An arginine on a strand of the bacterial metal-binding protein ZinT lies where a strand and a loop of a 72-residue minibinder converge. The binder strand pairs with ZinT's extended N-terminal segment, while the loop rests against a surface rich in tyrosine and histidine. All structures and outcomes here come from computation, not experiment.

Target sequence: MNIRTSTNTNIRMSTQSVKDRALTDWQGDWQSIYPLLQDGTLDAVFEHKAEHDPSKTPEAYKAYYEEGYKTTTERIVIDGDQVTFYEKNQPHTGTIAYDGYEILTYDKGNRGVRYIFKQTGEVEGVPAFIQFSDHIIAPQKSGHFHLYWGDDRAKLLEEVTHWPTYFPAAMTKDDILHDMLAH

Starting binder: SSNYLLYLEANLDVTVTVGDKVYKRKVTQTFYEDEEPGEWVPSSVDEEGYKRAQAIMDEIAQKIIDEIIAAN

Modelled complex:
Amino acid sequence: MNIRTSTNTNIRMSTQSVKDRALTDWQGDWQSIYPLLQDGTLDAVFEHKAEHDPSKTPEAYKAYYEEGYKTTTERIVIDGDQVTFYEKNQPHTGTIAYDGYEILTYDKGNRGVRYIFKQTGEVEGVPAFIQFSDHIIAPQKSGHFHLYWGDDRAKLLEEVTHWPTYFPAAMTKDDILHDMLAH
Amino acid sequence: SSNYLLYLEANLDVTVTVGDKVYKRKVTQTFYEDEEPGEWVPSSVDEEGYKRAQAIMDEIAQKIIDEIIAAN
């Protein structure tokens, strides 16, 4: 049987304007990915990343993401204007309001966007500030995200090594793995 | 200060001919400037970023080719 193949790839640089977003873009019930790193589920992701950059080992990627993903907050629920943080199955619920976005320039010159929310009350166990990062820079539902949280808005913007990461609670290990390998 | 981010948009065209049958697939993939804060990977919009994007698109193309051949 005669088989012939032809491929053509065109790669071009483009831009996307940053827009404000609403908290409903992160609406849902979210699980931390950290247990999947700890149980070895994500090892295939680190092997895949090392295939595309052979100067780095899978073990180096795993160590890097260990520092990134590490958290004791296993679950986050966002419902309307409320956020609930679960730590050791203990919920703390607060009301948060949008506080704008910030565009960051990292050391390598690439940029990222943080969407910032501020607690309107003073509930213990809910941070004064939370900051979303998910590669989405205009109104759109998030598929998974990094979340930075604490009491100092400006200091959080300097954090680049610790970014606890959340996926929809309904996703299985296999769903998460396939999603991560596709990107 | 600019209110935009850079990204690479890769457009892949694959054509596979099996005997007298022709299969065409188009794939678009986006490689964002904002992949991970402090990440070890190269910027997605510099020379290393283009090489990475090309390698990923080559992998996608090969997977498409393999799937089409296997179905015939």
């Amino acid at each position: 049987m005669n088989i012939r193949t032809s491929t053509n790839t065109n790669i071009r640089m483009s831009t996307q304007s940053v827009k404000d977003r609403a908290l409903t873009d992160w609406q849902g019930d979210w699980q931390s990915i950290y247990p999947l790193l700890q149980d070895g589920t994500l090892d295939a992701v680190f092997e895949h990343k090392a295939e595309h950059d052979p100067s780095k080992t899978p073990e180096a990627y795993k160590a890097y993401y260990e520092e990134g993903y590490k958290t004791t907050t296993e679950r986050i629920v966002i419902d309307g204007d409320q956020v609930t943080f679960y730590e050791k199955n203990q919920p703390h619920t607060g009301t948060i309001a949008y506080d704008g976005y910030e565009i960051l320039t990292y050391d390598k010159g690439n940029r990222g966007v943080r969407y910032i929310f501020k607690q309107t009350g003073e509930v213990e166990g809910v941070p004064a500030f939370i900051q979303f990062s998910d590669h989405i820079i205009a109104p759109q539902k998030s598929g998974h995200f990094h979340l930075y949280w604490g009491d100092d808005r400006a200091k959080l913007l300097e954090e680049v090594t610790h970014w606890p990461t959340y996926f929809p609670a309904a996703m299985t290990k296999d769903d998460i793995l396939h999603d991560m390998l596709a990107h | 200060s600019s209110n935009y981010l850079l990204y690479l948009e890769a457009n892949l065209d694959v054509t596979v001919t099996v005997g007298d049958k022709v299969y065409k697939r188009k794939v678009t993939q986006t490689f964002y400037e904002d992949e991970e804060p402090g990440e070890w990977v190269p910027s997605s919009v510099d020379e290393e970023g283009y090489k990475r994007a090309q390698a990923i698109m080559d992998e996608i193309a090969q997977k498409i080719i393999d799937e089409i051949i296997a179905a015939n």

Each round mutates the parent, the best binder so far.

## Round 1: N11D/W40L

N11D/W40L is predicted to be neutral, and the starting binder remains the parent. On the strand, Asp11 adds a salt bridge to target Arg12. In the loop, Leu40 keeps target Tyr64 and meets Tyr61, but gives up the tryptophan's contacts with Lys56, Ala60 and Lys108. Gain and loss may cancel, or both may be minor.

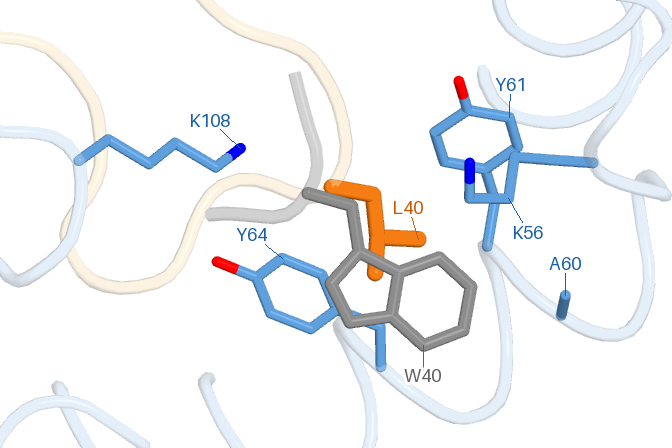
W40L near target Lys56, Tyr61 and Tyr64, with the old side chain gray, the new one orange and target residues blue. Only one of the repeated predictions is pictured each time, with dashes for its possible hydrogen bonds; the text goes by what most predictions agree on, which may be fewer bonds.

## Round 2: E9Y/V45L

With E9Y/V45L, computed binding is essentially unchanged. Tyr9 lies against target Arg12 where glutamate forms a salt bridge, and loop residue Leu45 only grazes target Met13, on which valine rests. The backbone bond to Arg12 survives and may matter more than the charge pair.

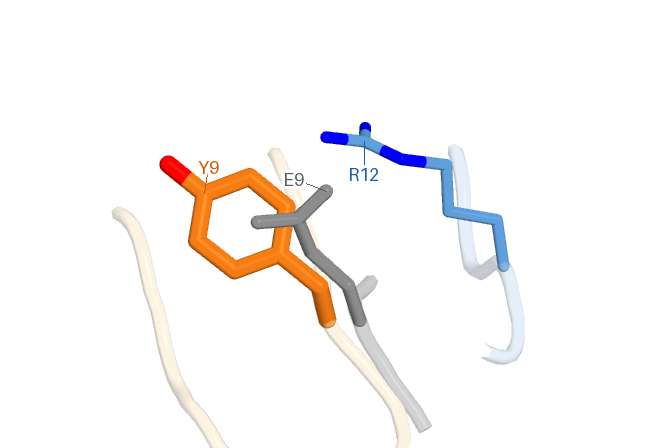
E9Y beside target Arg12.

## Round 3: N3D

N3D ranks higher and becomes the parent. Just ahead of the strand, Asp3 keeps the backbone bond to target Val18, adds packing against Val18, Tyr101 and Ile103, and hydrogen-bonds to Tyr101. A carboxylate is a good acceptor for a tyrosine hydroxyl, which plausibly fastens this end of the binder.

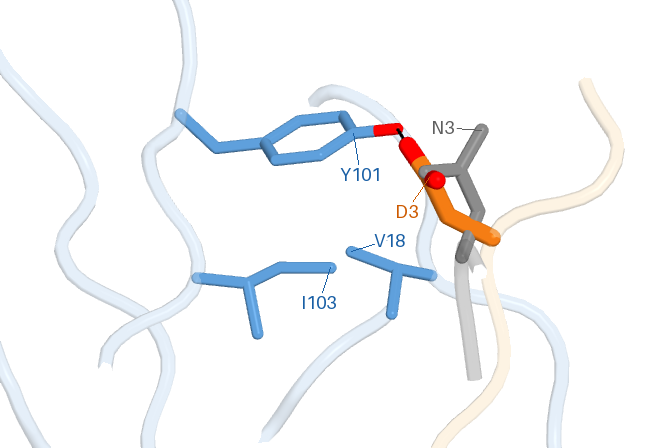
N3D among target Val18, Tyr101 and Ile103.

## Round 4: D3R

D3R makes predicted binding much weaker. Arg3 still touches target Tyr101 and Ile103, but loses the Tyr101 hydrogen bond and the packing on Val18. A long, positive donor appears unable to replace a short acceptor, and Asp3 stays.

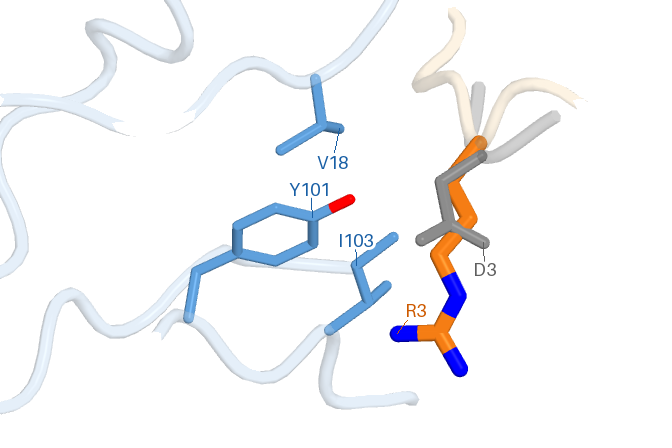
D3R among target Val18, Tyr101 and Ile103.

## Round 5: Y7M

Y7M ranks level with the parent. Tyr7 spreads from the strand across target Ser14, Thr15 and Gln16, whereas methionine keeps only the packing and backbone bond at Ser14. The ring's wider coverage seems dispensable.

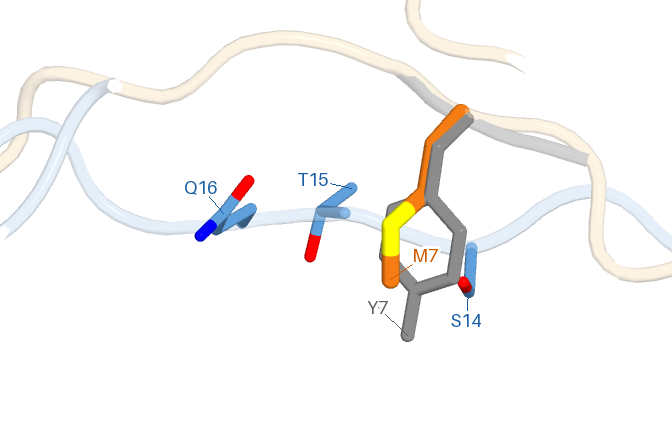
Y7M opposite target Ser14, Thr15 and Gln16.

## Round 6: Y7M/D13S

Y7M/D13S leaves predicted binding about the same, and neither mutation is kept. Met7 now reaches target Gln16 as well as Ser14. Ser13 makes the same backbone bond to target Asn8 as aspartate, consistent with a position that pairs through its main chain.

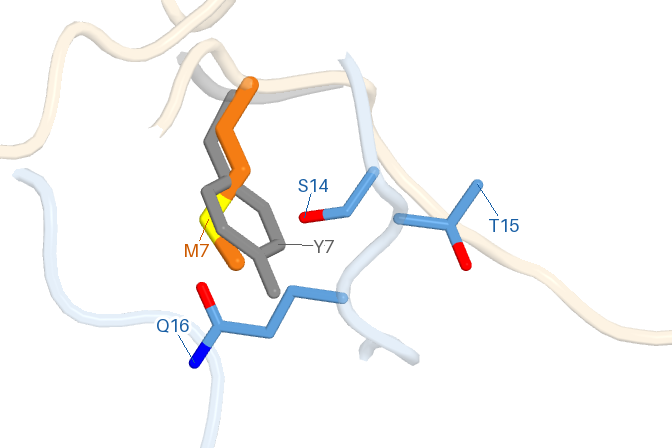
Y7M in the double mutant, with target Ser14, Thr15 and Gln16.

## Round 7: E35N/P37A

With E35N/P37A the modelled interface improves, and both loop mutations are carried forward. Asn35, like the glutamate, is only at the fringe of target His135. Ala37 loses proline's packing on target Tyr106, Val160 and Trp163, and its backbone bond to Tyr64. The contacts do not explain the gain; a freer loop or the removal of a charge might.

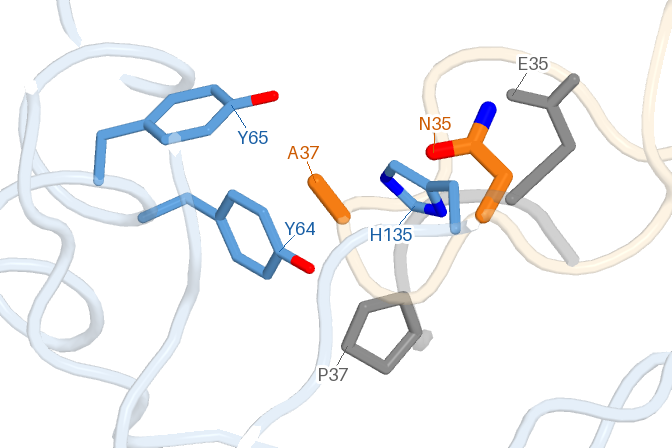
E35N/P37A near target Tyr64, Tyr65 and His135, with the old binder laid onto the new pose.

## Round 8: L5H/V45I

L5H/V45I is predicted to be strongly deleterious. Leu5 projects from the strand onto target Arg111, Gly112, Val113 and Ile137. Histidine adds a hydrogen bond to the Arg111 backbone but loses Val113, suggesting that a polar ring suits this partly hydrophobic recess poorly. Binder position 45 makes little contact before or after, so His5 is the likelier cause, though it is not tested alone.

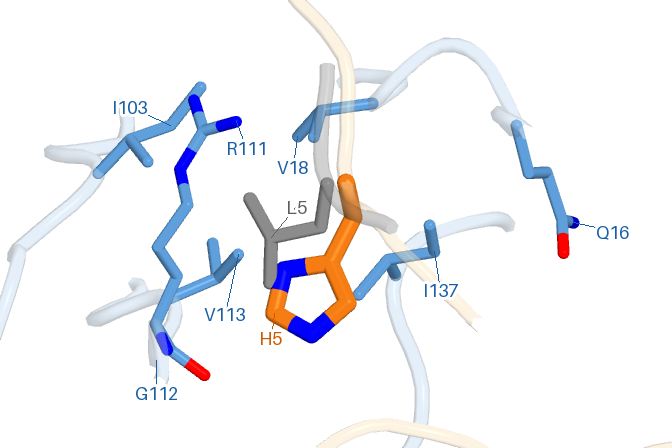
L5H with target Arg111, Gly112, Val113 and Ile137.

## Round 9: E9T

E9T has no appreciable effect on computed binding. Thr9 keeps the backbone bond and packing at target Arg12 without the salt bridge. As in round 2, the charge pair appears optional.

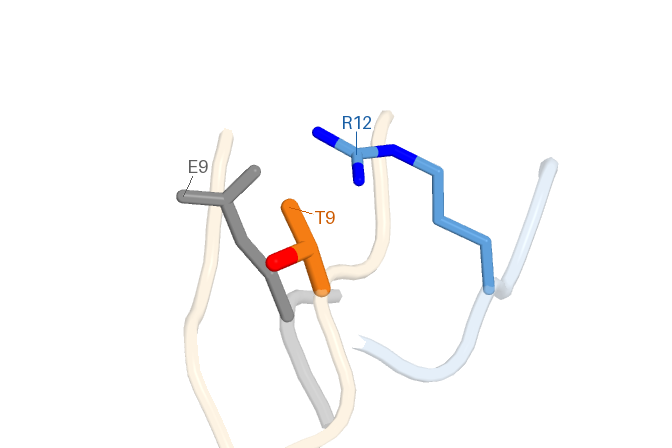
E9T beside target Arg12.

## Round 10: L5P

L5P sends computed binding sharply down. Proline has no amide hydrogen to donate, and the backbone bond to target Gln16 disappears, as does all of leucine's packing except on Ile137. Binder Asp3 also loses its bonds to target Val18 and Tyr101, so the disturbance seems to spread along the chain.

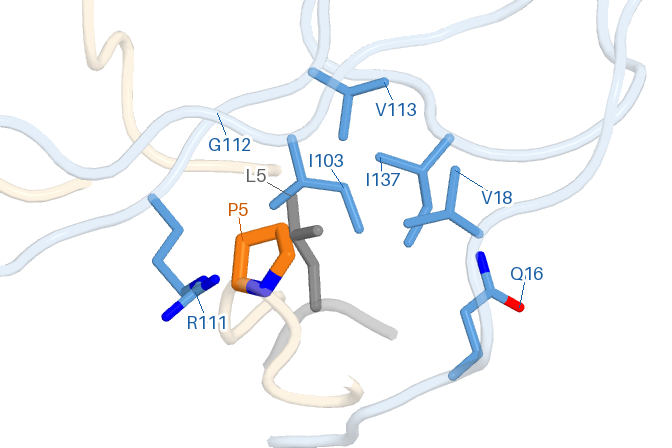
L5P with target Gln16, Val18, Arg111, Val113 and Ile137.

## Round 11: E9I/D34G

E9I/D34G ranks far lower. Ile9 gives up the salt bridge to target Arg12, a loss tolerated earlier, which points toward the loop mutation. Asp34 lies against target Gly112 and His135 and hydrogen-bonds to Arg111, His135 and the Val113 backbone; Gly34 has only a backbone bond to Asn110. Glycine probably removes an anchor and loosens the loop.

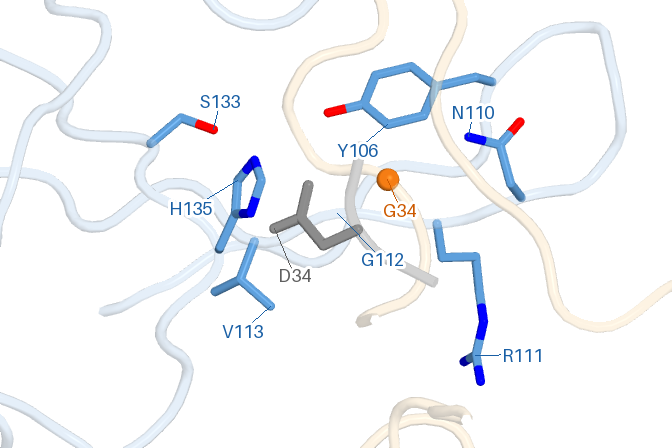
D34G near target Asn110, Arg111, Gly112, Val113 and His135.

## Round 12: Y7T/L8W

After Y7T/L8W, the modelled interface deteriorates severely. Thr7 trades tyrosine's packing for a hydrogen bond to target Ser14. Trp8 keeps leucine's partners, target Ile11 and Met13, and adds Arg12. The bulky indole may fit badly, or threonine may cover too little; the two effects cannot be separated.

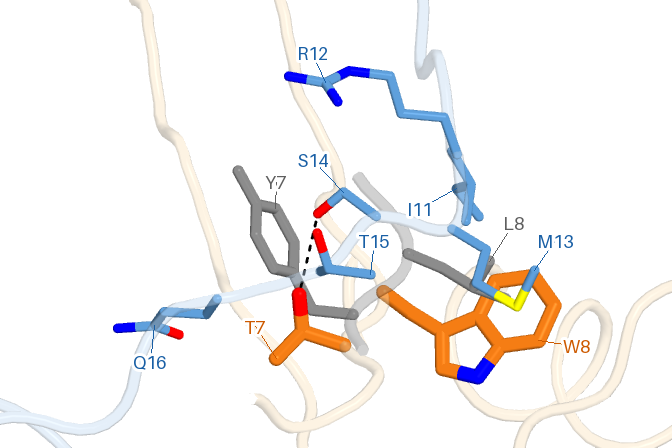
Y7T/L8W along the target strand from Ile11 to Gln16.

## Round 13: L6P

Predicted binding is weaker with L6P. Pro6 touches target Met13 as leucine does, while binder Glu33 and Asp34 lose contacts with target Asn110 and Arg111. Similar loop losses are harmless in round 9, so distortion of the strand by proline is the more plausible reason.

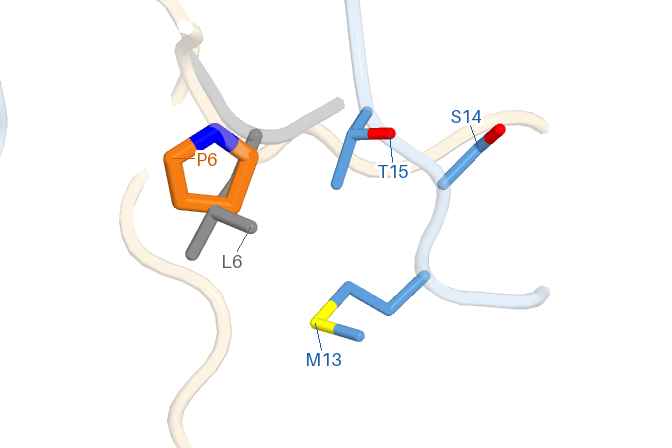
L6P near target Met13, Ser14 and Thr15.

## Round 14: A10N/Y50I

A10N/Y50I ranks much lower. In the parent, strand residue Ala10 brushes target Asn10 and Ile11, and helix residue Tyr50 rests on Ile11. The mutant cannot be placed reliably on the target, so its contacts are unknown. Either mutation could upset the packing around Ile11.

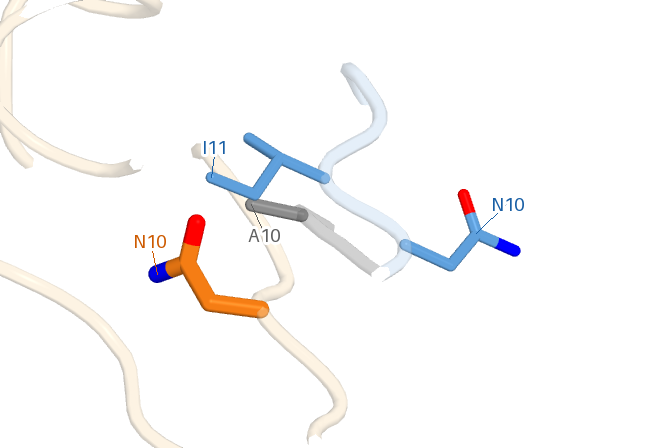
A10N near target Asn10 and Ile11.

## Round 15: E9D/S43F

E9D/S43F is predicted to be beneficial and becomes the parent. The shorter Asp9 keeps only its backbone bond to target Arg12, and loop residue Phe43 makes less contact with target Asn110 than serine does. Binder Ala37 gains packing on target Val160, but the contacts give no clear explanation, and neither mutation can be credited alone.

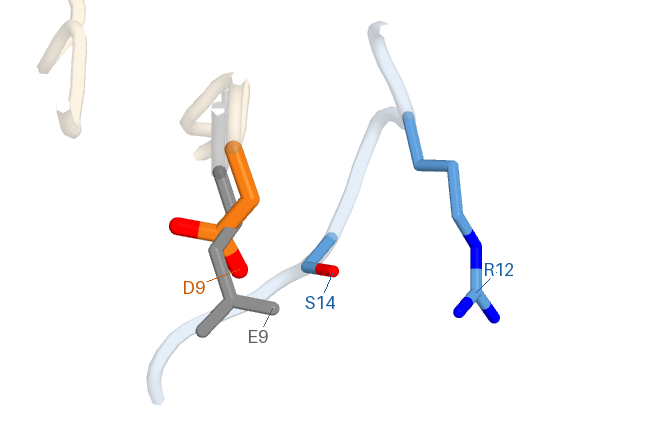
E9D near target Arg12 and Ser14.

## Round 16: S2W

With S2W, computed binding goes down steeply. Near the binder's N-terminus, Ser2 hydrogen-bonds through its backbone to target Arg111, whereas Trp2 finds no lasting partner. The large ring may prevent the chain from approaching closely.

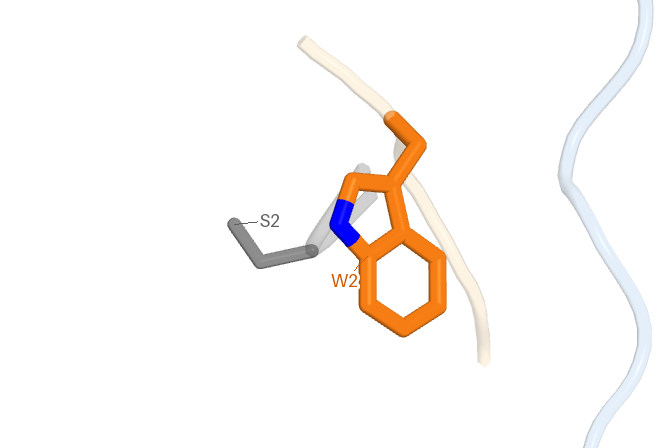
S2W, with the old binder laid onto the new pose and no target residue near enough to draw.

## Round 17: Y7V/D9E

Y7V/D9E is predicted to be deleterious. Glu9 restores the salt bridge to target Arg12, while Val7 keeps target Ser14 and Gln16 but loses Thr15. A short, branched residue at position 7 may be unfavorable, as round 12 also allows, but reversing E9D could be responsible too.

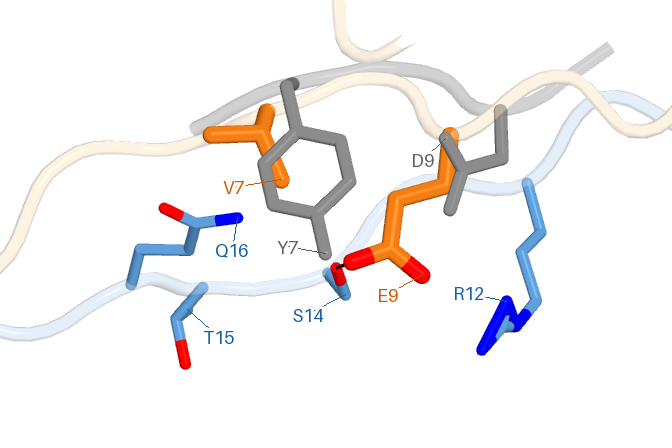
Y7V/D9E opposite target Arg12, Ser14, Thr15 and Gln16.

## Round 18: N11L/L12H

For N11L/L12H, predicted binding is far weaker. Leu11 preserves the backbone bond to target Asn10. His12 packs against target Thr7 and Thr9 and hydrogen-bonds to Thr9, where leucine scarcely touches. These added contacts do not account for the decline; histidine may disturb the binder's own hydrophobic packing.

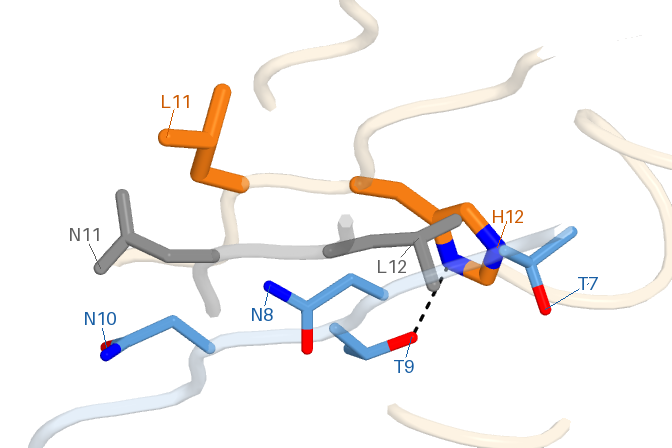
N11L/L12H along target Thr7, Asn8, Thr9 and Asn10.

## The resulting design

The best design is the parent from round 15. It carries N3D/E9D/E35N/P37A/S43F, ranks far higher than the starting binder and has a confidently modelled interface.

Final binder: SSDYLLYLDANLDVTVTVGDKVYKRKVTQTFYEDNEAGEWVPFSVDEEGYKRAQAIMDEIAQKIIDEIIAAN

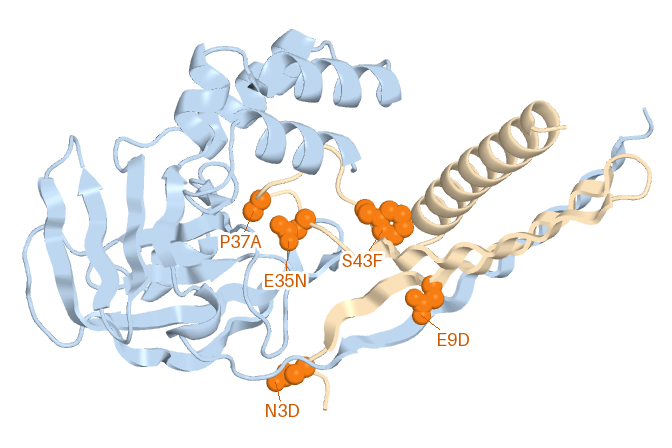
The final complex, with the target pale blue, the binder pale orange and the mutated side chains as orange spheres.

## What ZinT asks of a binder

The predictions favor an unbroken strand, with binder residues 3 to 19 running antiparallel to target Val18 through Asn2. At one end they favor a small residue at position 2, aspartate at 3 for target Tyr101, and leucine at 5 for the recess by target Val113 and Ile137. Leu6, Leu8 and Tyr50 provide hydrophobic cover for target Ile11 and Met13. Position 7 accepts tyrosine or methionine, and position 9 needs no salt bridge.

In the loop, Asn35 with Ala37 is favored as a pair, as is Phe43 together with the strand's Asp9. Asp34 seems worth keeping, although its side-chain contacts do not persist in the final model.

The predictions argue against proline in the strand, arginine at 3 and tryptophan at 2. Less certainly, because the evidence comes from double mutants, they disfavor polar replacements at 5, 10 and 12, short branched residues at 7, extra bulk at 8, glycine at 34 and isoleucine at 50.